An asparagine near the start of a short target helix sits at the centre of this site, ringed by loops from both antibody chains. The target is a LexA repressor DNA-binding domain-containing protein from an unclassified Acidovorax, and the binder is an antibody Fv.

Target sequence: MKTRKQRPLTSRQQQVLAFMREFFLDNDQIPPIHAIQEKFEFASINAATSHVMALARKGFIEKNLVGKWKFARGQKEGAC

Starting design: VH: QVQLVQSGAELKKPGASVKLSCKASGYTFEDYGYSWVKQATGQGLEWIGEIFIFFGITYYNEKFKGRATLTADKSTSTAYMELRSLRSEDSAVYFCARLDPDDDKYIWGTGTTVTVSS VL: DIQMTQSPSSLSASVGDRVTITCKASDHIKGYVAWYQQKPGQAPRLLISGLDKLETGVPSRFSGSGTGKDYTLTISSLQPEDFATYYCQQNYSMGLTFGGGTKVEIK

Co-folded model of the target and the binder:
């Protein structure tokens, strides 16, 4: 099965990912959706959720064994 | 400019099912939410649920859980809402609304009228 | 789900009147409220999002305010084209619940 080339992250999606990484470094957990909504002033929780879903689709985050979001291995997380 | 084209009016009998469609013109699917909203004649707006298309992740109003099913077909850029075990109180206009990727606000379809009568 | 209690359910007013519509949320929604206008046979039209942000093309006579659980839509000088039903919607919890609506009738 051939994998289609993913579209690059939008500027807003890059900002959300950067915030999630910063939050993780500070808090040892992925930010709750409300924290993302508040940080970026999304008008609705659904808009914040859509950005998280876009990051998951593009391979930057994935669900762990208990259904919580985590950073995907091998996706830009190796940079120090 | 995204436009939402909703399927045509439906006349159904009690106990039947209906499957409504909402097609986004001119775009491939993105990972955006599609919401569905019911409005019975002379009544207020009632949120049914939301689907996030790529993973098929759905959220439902508890009132509709078990009777409503939200799905999508990525190849045709079409969202669907199926409502089962129809009753007369399901007679309503059903709107779809899609998040706009540019401003994170919903774009609304024009609605589909469903009439349930014996 | 967070419930939105909207009042009044209907009102009559004259052109030029100040109209106030209120919504009370069953829990704190931190200003994540939208206001919609709907005319017969049409889809809802977004007027205000994020508490007080006017949508493009919405006249400045419309304003939103509130805090905590209590939110208000104000029409500072009612115009004939403002005959419609108005809805609040909470956007804090995934349940995106609407208020019951306020029908505004022009005398």
């Amino acid at each position: 099965m051939k994998t289609r080339k993913q579209r690059p992250l939008t500027s807003r999606q890059q900002q959300v990912l950067a915030f999630m990484r910063e939050f993780f470094l500070d808090n040892d957990q992925i930010p709750p959706i409300h924290a993302i909504q508040e940080k970026f002033e999304f008008a609705s929780i659904n808009a914040a959720t859509s950005h998280v879903m876009a990051l998951a689709r593009k391979g930057f985050i994935e669900k762990n064994l208990v259904g919580k979001w985590k950073f995907a291995r091998g996706q830009k997380e190796g940079a120090c | 400019q995204v436009q939402l084209v909703q399927s045509g009016a439906e006349l159904k009998k009690p106990g039947a099912s209906v499957k409504l469609s909402c097609k986004a013109s001119g775009y491939t699917f993105e990972d955006y939410g599609y919401s569905w909203v019911k409005q019975a004649t002379g009544q207020g707006l009632e949120w049914i649920g939301e689907i996030f298309i790529f993973f098929g992740i759905t959220y439902y109003n508890e009132k509709f859980k078990g009777r409503a099913t939200l799905t999508a077909d990525k190849s045709t850029s079409t969202a669907y809402m199926e409502l089962r075990s129809l009753r007369s109180e399901d007679s309503a206009v059903y709107f779809c609304a899609r998040l706009d990727p540019d401003d994170d606000k919903y774009i609304w379809g024009t609605g589909t009228t469903v009439t349930v009568s014996s | 789900d967070i419930q939105m209690t909207q009042s009044p359910s209907s009102l009559s007013a004259s052109v030029g009147d100040r109209v106030t519509i209120t919504c009370k949320a069953s829990d704190h929604i931190k200003g994540y409220v939208a206001w919609y206008q709907q005319k017969p046979g049409q889809a809802p039209r977004l007027l205000i999002s994020g508490l007080d942000k006017l949508e493009t093309g919405v006249p400045s006579r419309f304003s939103g305010s509130g805090t905590g659980k209590d939110y208000t839509l104000t029409i500072s000088s009612l115009q004939p084209e403002d005959f419609a039903t108005y809805y609040c919607q909470q956007n804090y919890s995934m349940g995106l619940t609407f208020g019951g609506g306020t029908k505004v009738e022009i005398k």

All structures and outcomes here are computed predictions, not measurements. The prefixes H: and L: mark the binder's heavy and light chains, each numbered sequentially, and residues without a prefix belong to the target. Each candidate is made from the template, the best design so far.

L:Asn91 in CDR-L3 lies against Ser44 and hydrogen-bonds through its backbone to Gln37 and Ile45, while L:Leu96 rests on the central asparagine, Asn46. What does L:Asn91Gln/L:Leu96Ser do?

Prediction: Binding is expected to stay about the same, and the template stands. L:Gln91 keeps the old contacts, probably because the hydrogen bonds use its backbone. L:Ser96 only grazes Asn46, suggesting that the leucine's packing is dispensable.

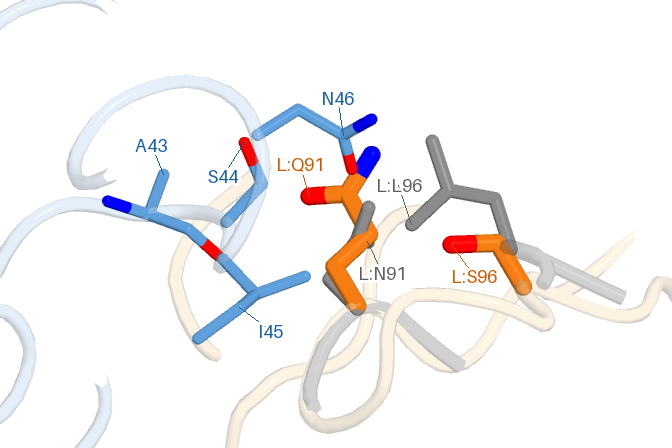
L:Asn91Gln/L:Leu96Ser beside Ser44, Ile45 and Asn46, with old side chains gray, new ones orange and target residues blue. These views use one predicted model apiece and draw its polar contacts as dashes; a bond that most other predictions lack is treated as absent in the text.

H:Glu30 in CDR-H1 forms a salt bridge with Arg7. H:Phe52 in CDR-H2 covers Asn46, Thr49, Ser50 and Met53, and H:Leu99 in CDR-H3 meets Asn46 and Ala47. How does H:Glu30Lys/H:Phe52Ser/H:Leu99His fare?

Prediction: It is predicted to impair binding severely and is dropped. No reliable pose emerges. Reversing a charge and making two central hydrophobic residues polar could each contribute.

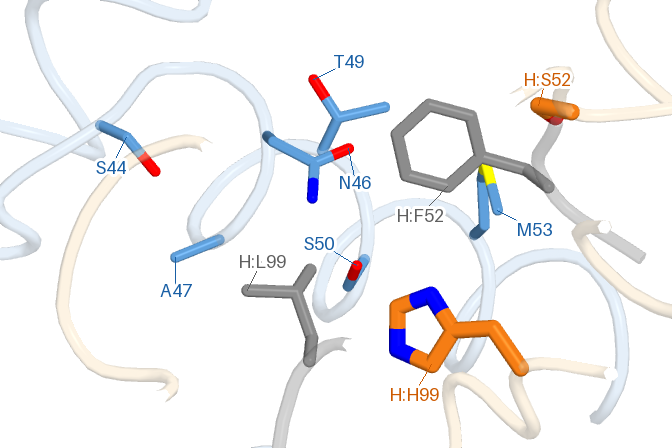
H:Phe52Ser/H:Leu99His around Asn46, Ala47, Ser50 and Met53.

H:Glu50 in CDR-H2 hydrogen-bonds to Asn46, L:Asn91 sits against Ser44, and L:Met94 in CDR-L3 touches Ile45 and Asn46. What follows from H:Glu50Leu/L:Asn91Tyr/L:Met94Thr?

Prediction: Modelled binding is greatly impaired, so the template stays. The placement is uncertain, but leucine cannot supply the glutamate's hydrogen bond, and tyrosine may crowd Ser44.

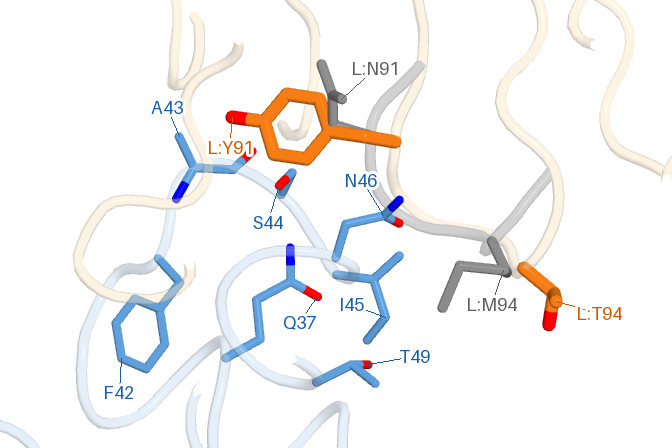
L:Asn91Tyr/L:Met94Thr overlaid on the template's pose, near Ser44, Ile45 and Asn46.

In CDR-L3, L:Tyr92 leans on His34 and bonds to it through the backbone, while L:Met94 and L:Leu96 both contact Asn46. What about L:Tyr92Phe/L:Met94Leu/L:Leu96Arg?

Prediction: These changes are predicted to impair binding sharply and are discarded. The complex has no dependable geometry. Two changes are conservative, so suspicion falls on the long, charged arginine near the centre.

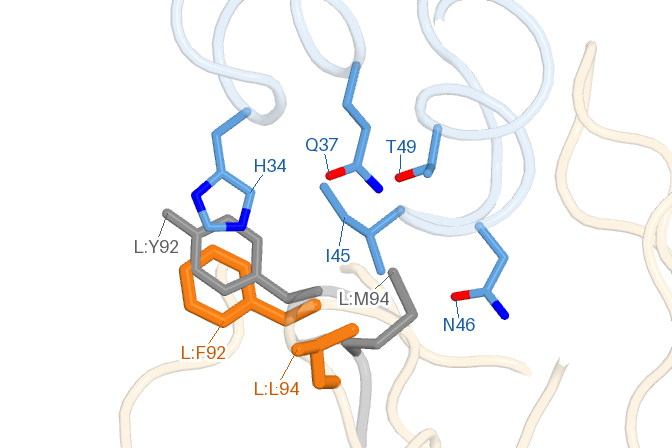
L:Tyr92Phe/L:Met94Leu overlaid on the template's pose, near His34, Ile45 and Asn46.

H:Phe55 in CDR-H2 lies over Ala56 and Arg57, H:Asp104 in CDR-H3 touches Ala47, and L:Leu96 meets Asn46. What is the effect of H:Phe55Tyr/H:Asp104Glu/L:Leu96Ile?

Prediction: Computed binding hardly moves, and the template is retained. H:Tyr55 contacts Ala56 and Trp69, H:Glu104 adds Phe42 and a hydrogen bond to the Ala43 backbone, and L:Ile96 brushes Ile45 and Asn46. Lost hydrogen bonds from H:Tyr106 to Asn46 and from L:Asn91 to Gln37 may offset the gains.

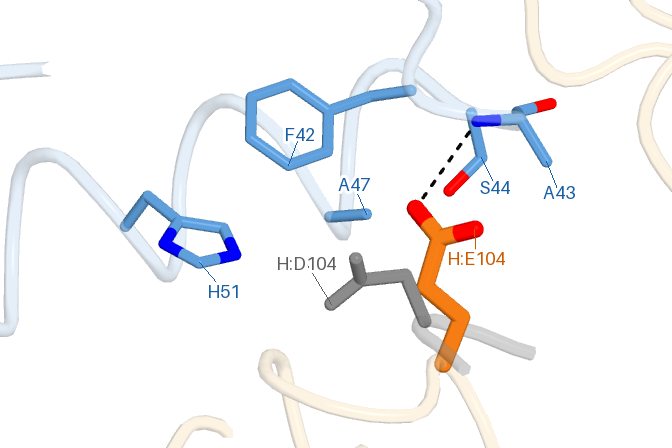
H:Asp104Glu beside Phe42, Ala43 and Ala47.

The ring of H:Phe52 spans Asn46, Thr49, Ser50 and Met53. What does H:Phe52Leu do alone?

Prediction: This change is predicted to impair binding and is rejected. The pose becomes uncertain. Hydrophobicity alone seems insufficient, perhaps because a broad, flat ring covers successive helix turns better than leucine can.

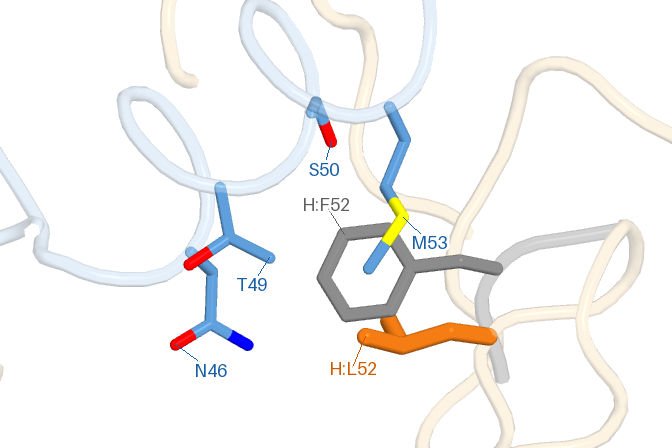
H:Phe52Leu against Asn46, Thr49, Ser50 and Met53.

L:Tyr32 in CDR-L1 rests on Gln37, L:Asn91 on Ser44, and L:Met94 on Ile45 and Asn46. How does L:Tyr32Lys/L:Asn91Leu/L:Met94Asn compare?

Prediction: It is predicted to improve binding and becomes the template. L:Lys32 keeps Gln37 and hydrogen-bonds to the Phe42 backbone, L:Leu91 preserves the old contacts, and L:Asn94 touches its neighbours only lightly. H:Asp104 gains a bond to the Ser44 backbone. Engaging this target loop's exposed main chain may explain the gain, though no single change can be credited.

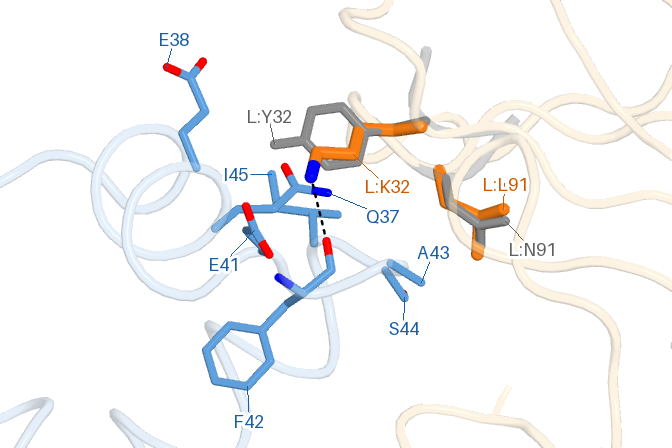
L:Tyr32Lys/L:Asn91Leu near Gln37, Phe42, Ser44 and Ile45.

H:Tyr59 in CDR-H2 contacts Thr49, and L:Leu91 lies against Ser44 with its backbone bonded to Gln37 and Ile45. What happens with H:Tyr59Arg/L:Leu91Val?

Prediction: Expected binding is badly impaired, and neither change is kept. With no trustworthy pose, the cause is open. Valine's branch next to the backbone might disturb those bonds, or arginine might fit poorly at Thr49.

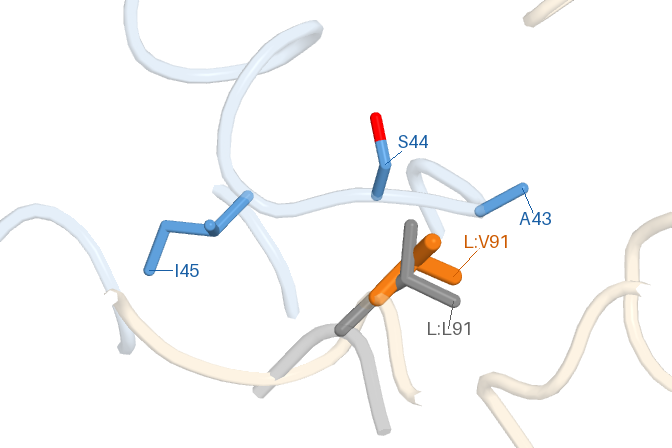
L:Leu91Val beside Ala43, Ser44 and Ile45.

H:Phe52 covers the helix from Asn46 to Met53, H:Pro101 in CDR-H3 touches Ser50, and L:Leu91 meets Ser44. Where does H:Phe52Leu/H:Pro101Val/L:Leu91Tyr lead?

Prediction: The trio is predicted to impair binding heavily, leaving the template in place. No clear arrangement results. H:Phe52Leu is unfavorable alone in the starting design, and the other changes may add to its cost.

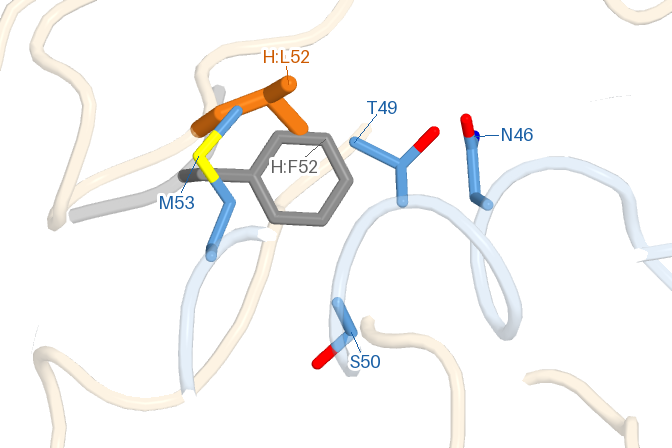
H:Phe52Leu overlaid on the template's pose, by Asn46, Thr49, Ser50 and Met53.

H:Asp31 in CDR-H1 just reaches Arg57 in this template, and H:Leu99 sits on Asn46 and Ala47. What does H:Asp31Gly/H:Leu99Arg do?

Prediction: A large impairment of binding is predicted, and the pair is set aside. The contacts cannot be read reliably. Arginine may be too long and polar for the leucine's place, while glycine removes a negative charge near Arg57.

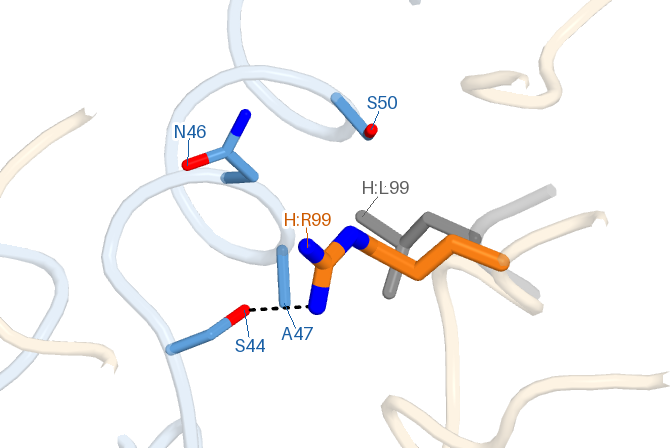
H:Leu99Arg among Ser44, Asn46, Ala47 and Ser50.

H:Asp104 now hydrogen-bonds to the backbones of Ala43 and Ser44, framework residue L:Ser49 skims Ala43, and H:Phe55 covers Ala56 and Arg57. How does H:Phe55Asp/H:Asp104Leu/L:Ser49Val fare?

Prediction: It is predicted to impair binding greatly and goes no further. The binder finds no settled position. Plausibly, leucine forfeits the bonds to the loop, and aspartate cannot replace a ring's packing, even beside an arginine.

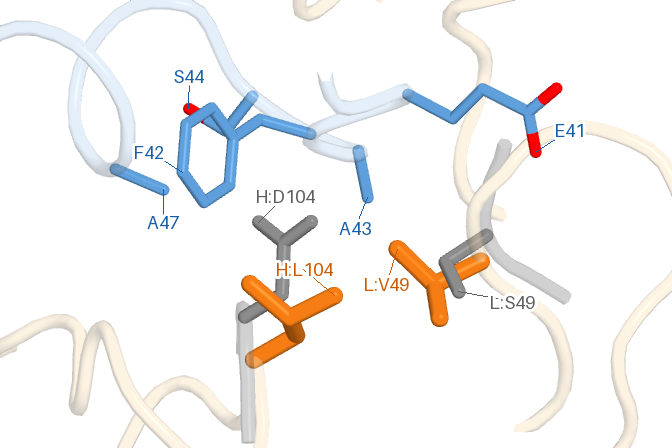
H:Asp104Leu/L:Ser49Val near Phe42, Ala43 and Ser44.

H:Phe29 in CDR-H1 has no consistent contact with the target. What comes of adding a hydroxyl through H:Phe29Tyr?

Prediction: Modelled binding improves, making this the template. H:Tyr29 rests against Arg7, and H:Glu30 gains a hydrogen bond to Gln13. Met53 now meets H:Asp31 and H:Phe55 instead of H:Phe52. The benefit may come from the new contact or from a small resettling of the loops.

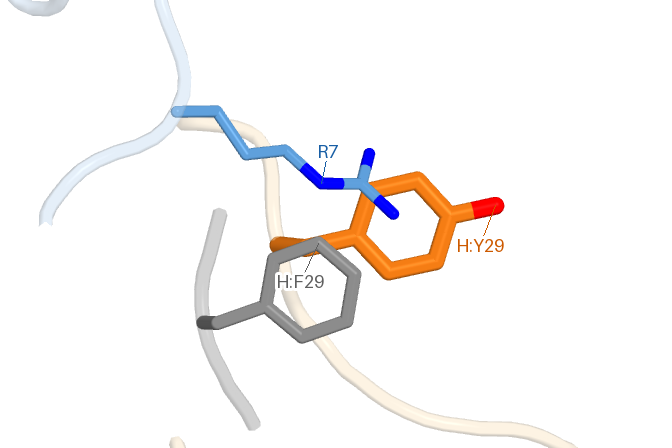
H:Phe29Tyr beside Arg7.

H:Phe52 lies on Asn46, Thr49 and Ser50, H:Pro101 also meets Ser50, and L:Asn94 grazes Ile45 and Asn46. What about H:Phe52Ile/H:Pro101Arg/L:Asn94Arg?

Prediction: This candidate is predicted to impair binding severely and is dropped. H:Ile52 merely brushes Met53, and H:Arg101 finds no steady partner. L:Arg94 hydrogen-bonds to Asn46 and Thr49, apparently too little to repay the lost packing.

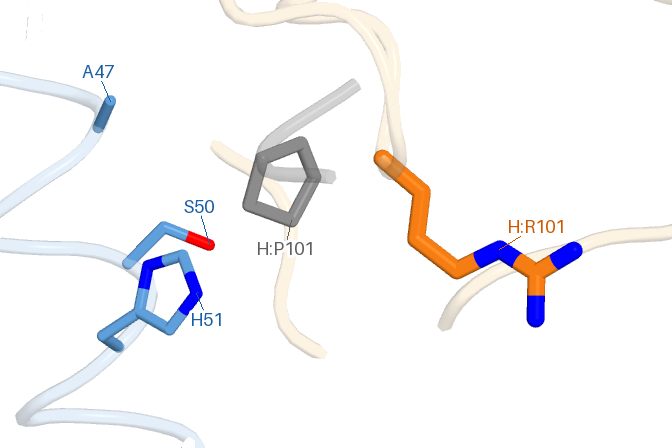
H:Pro101Arg near Ala47, Ser50 and His51.

H:Asp102 in CDR-H3 makes slight contact with His51, as L:Gly50 in CDR-L2 does with Ala43. What is the effect of H:Asp102Glu/L:Gly50Asn?

Prediction: The pair is predicted to improve binding and joins the template. H:Glu102 hydrogen-bonds to Thr10 and His51, while L:Asn50 bonds to the Glu41 backbone and lies against Ala43. Both longer side chains seem to reach polar partners that the shorter residues miss, though their shares are unknown.

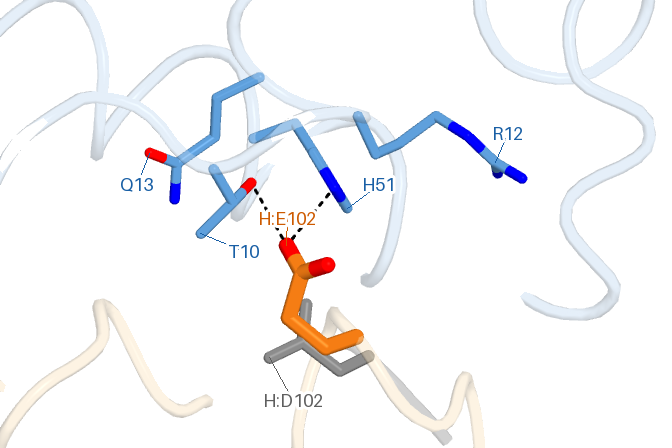
H:Asp102Glu with Thr10, Arg12, Gln13 and His51.

H:Asp31 now pairs with Arg57, touches Met53 and Ala54, and hydrogen-bonds to Ser50 and the Ala54 backbone. What does H:Asp31Gly do alone?

Prediction: Computed binding is impaired, so the aspartate stays. Only the bond from its own backbone to Ser50 survives. H:Glu30 picks up Ala54, Arg57 and a salt bridge with Lys58, but this seems not to make up for the missing side chain.

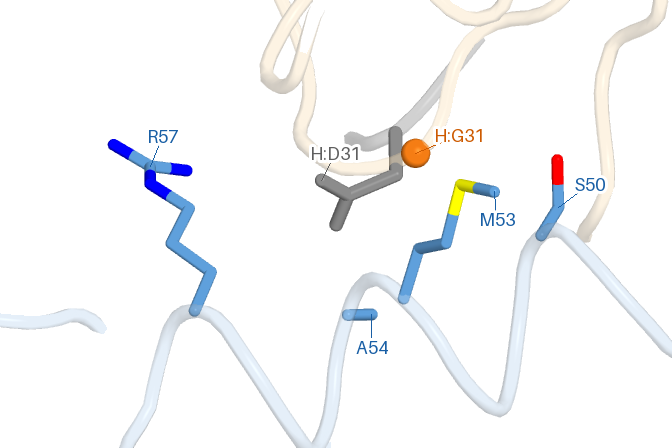
H:Asp31Gly beside Ser50, Met53, Ala54 and Arg57.

H:Gly33 in CDR-H1 has no regular target partner, H:Phe54 in CDR-H2 rests on Arg57, and L:Leu96 now only skims Ile45 and Asn46. How does H:Gly33Ser/H:Phe54Tyr/L:Leu96Val compare?

Prediction: Together these are predicted to improve binding, and the template takes all three. H:Tyr54 stays on Arg57, while H:Ser33 and L:Val96 touch lightly around Asn46. Elsewhere, H:Pro101 gains Ala47 and the L:Asn94 backbone bonds to Asn46, although H:Tyr29 leaves Arg7. The changed residues' own contacts do not explain the gain, which may be indirect.

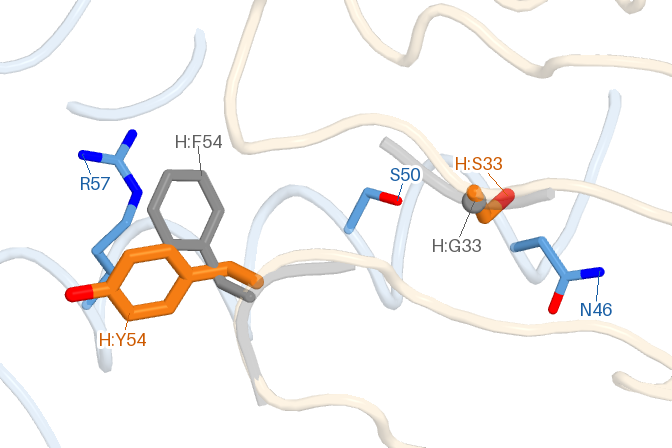
H:Gly33Ser/H:Phe54Tyr near Asn46, Ser50 and Arg57.

H:Asp31 forms a salt bridge with Arg57, H:Phe55 covers Met53, Ala56 and Arg57, and H:Ile57 in CDR-H2 touches Met53. What follows from H:Asp31Tyr/H:Phe55Tyr/H:Ile57Val?

Prediction: The changes are expected to impair binding and are not adopted. H:Tyr31 lies on Ala54 and Arg57, H:Tyr55 trades Ala56 for a bond to the Arg57 backbone, and H:Val57 keeps Met53. Losing the aspartate's charge may matter even though H:Glu30 takes over the salt bridge, and H:Glu102 also loses its bond to Thr10.

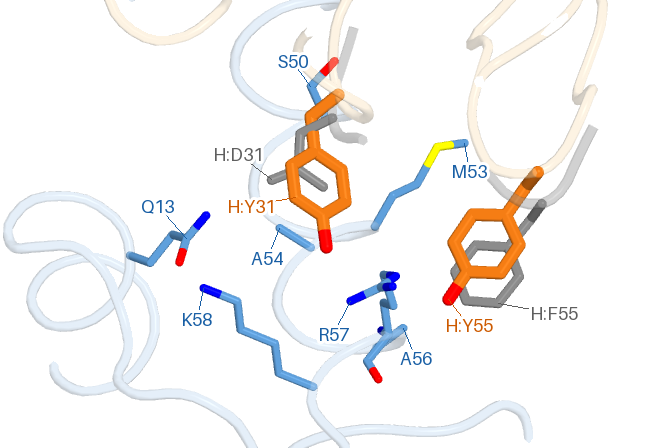
H:Asp31Tyr/H:Phe55Tyr around Met53, Ala54, Ala56 and Arg57.

H:Phe52 again spans Asn46, Thr49, Ser50 and Met53, and H:Tyr54 leans on Arg57. What happens with H:Phe52Pro/H:Tyr54Leu?

Prediction: It is predicted to impair binding sharply, and the template holds. H:Leu54 still meets Arg57, but H:Pro52 has no lasting target contact. The missing ring over the helix is the likelier cause, and proline may also distort the loop.

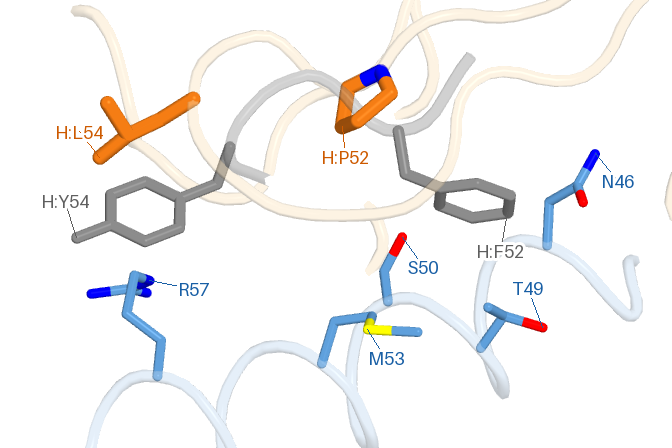
H:Phe52Pro/H:Tyr54Leu along Asn46, Thr49, Ser50, Met53 and Arg57.

The best design carries H:Phe29Tyr/H:Gly33Ser/H:Phe54Tyr/H:Asp102Glu and L:Tyr32Lys/L:Gly50Asn/L:Asn91Leu/L:Met94Asn/L:Leu96Val. It is predicted to bind far better than the starting design, and its interface is modelled with confidence.

Final design: VH: QVQLVQSGAELKKPGASVKLSCKASGYTYEDYSYSWVKQATGQGLEWIGEIFIYFGITYYNEKFKGRATLTADKSTSTAYMELRSLRSEDSAVYFCARLDPEDDKYIWGTGTTVTVSS VL: DIQMTQSPSSLSASVGDRVTITCKASDHIKGKVAWYQQKPGQAPRLLISNLDKLETGVPSRFSGSGTGKDYTLTISSLQPEDFATYYCQQLYSNGVTFGGGTKVEIK

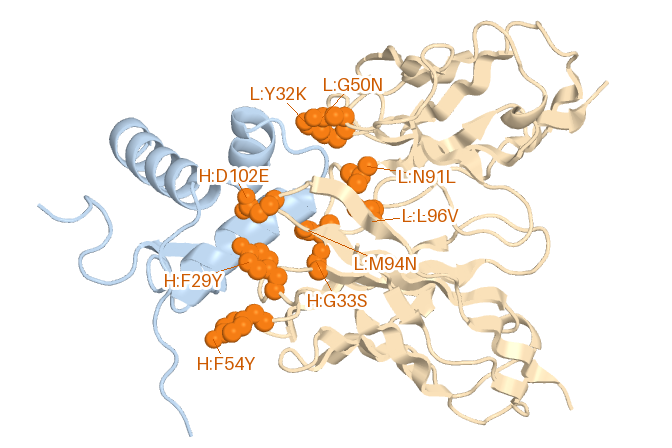
The whole final complex, with the target pale blue, the binder pale orange and side chains that differ from the start as orange spheres.

The predictions favor a binder that covers the helix from Asn46 to Arg57 with nonpolar side chains, above all the ring of H:Phe52, supported by H:Leu99, H:Pro101 and aromatics at H:54 and H:55. Asn46 takes hydrogen bonds from H:Tyr106 and L:Asn94, while Arg57 is best met by aspartate at H:31.

Around this core they favor polar groups that reach their partners: L:Lys32, L:Asn50 and H:Asp104 for the backbone from Glu41 to Ser44, and H:Glu102 for Thr10 and His51. Tyrosine is preferred to phenylalanine at H:29, although its Arg7 contact does not persist. L:91 bonds through its backbone and accepts asparagine, glutamine or leucine, and L:96 accepts small or medium uncharged residues.

The clearest things to avoid are replacing H:Phe52 and stripping the side chain from H:Asp31, each tested alone. Less certainly, because they appear only in combinations, the predictions disfavor arginine at H:99, H:101 or L:96, tyrosine or valine at L:91, aspartate at H:55 and leucine at H:104.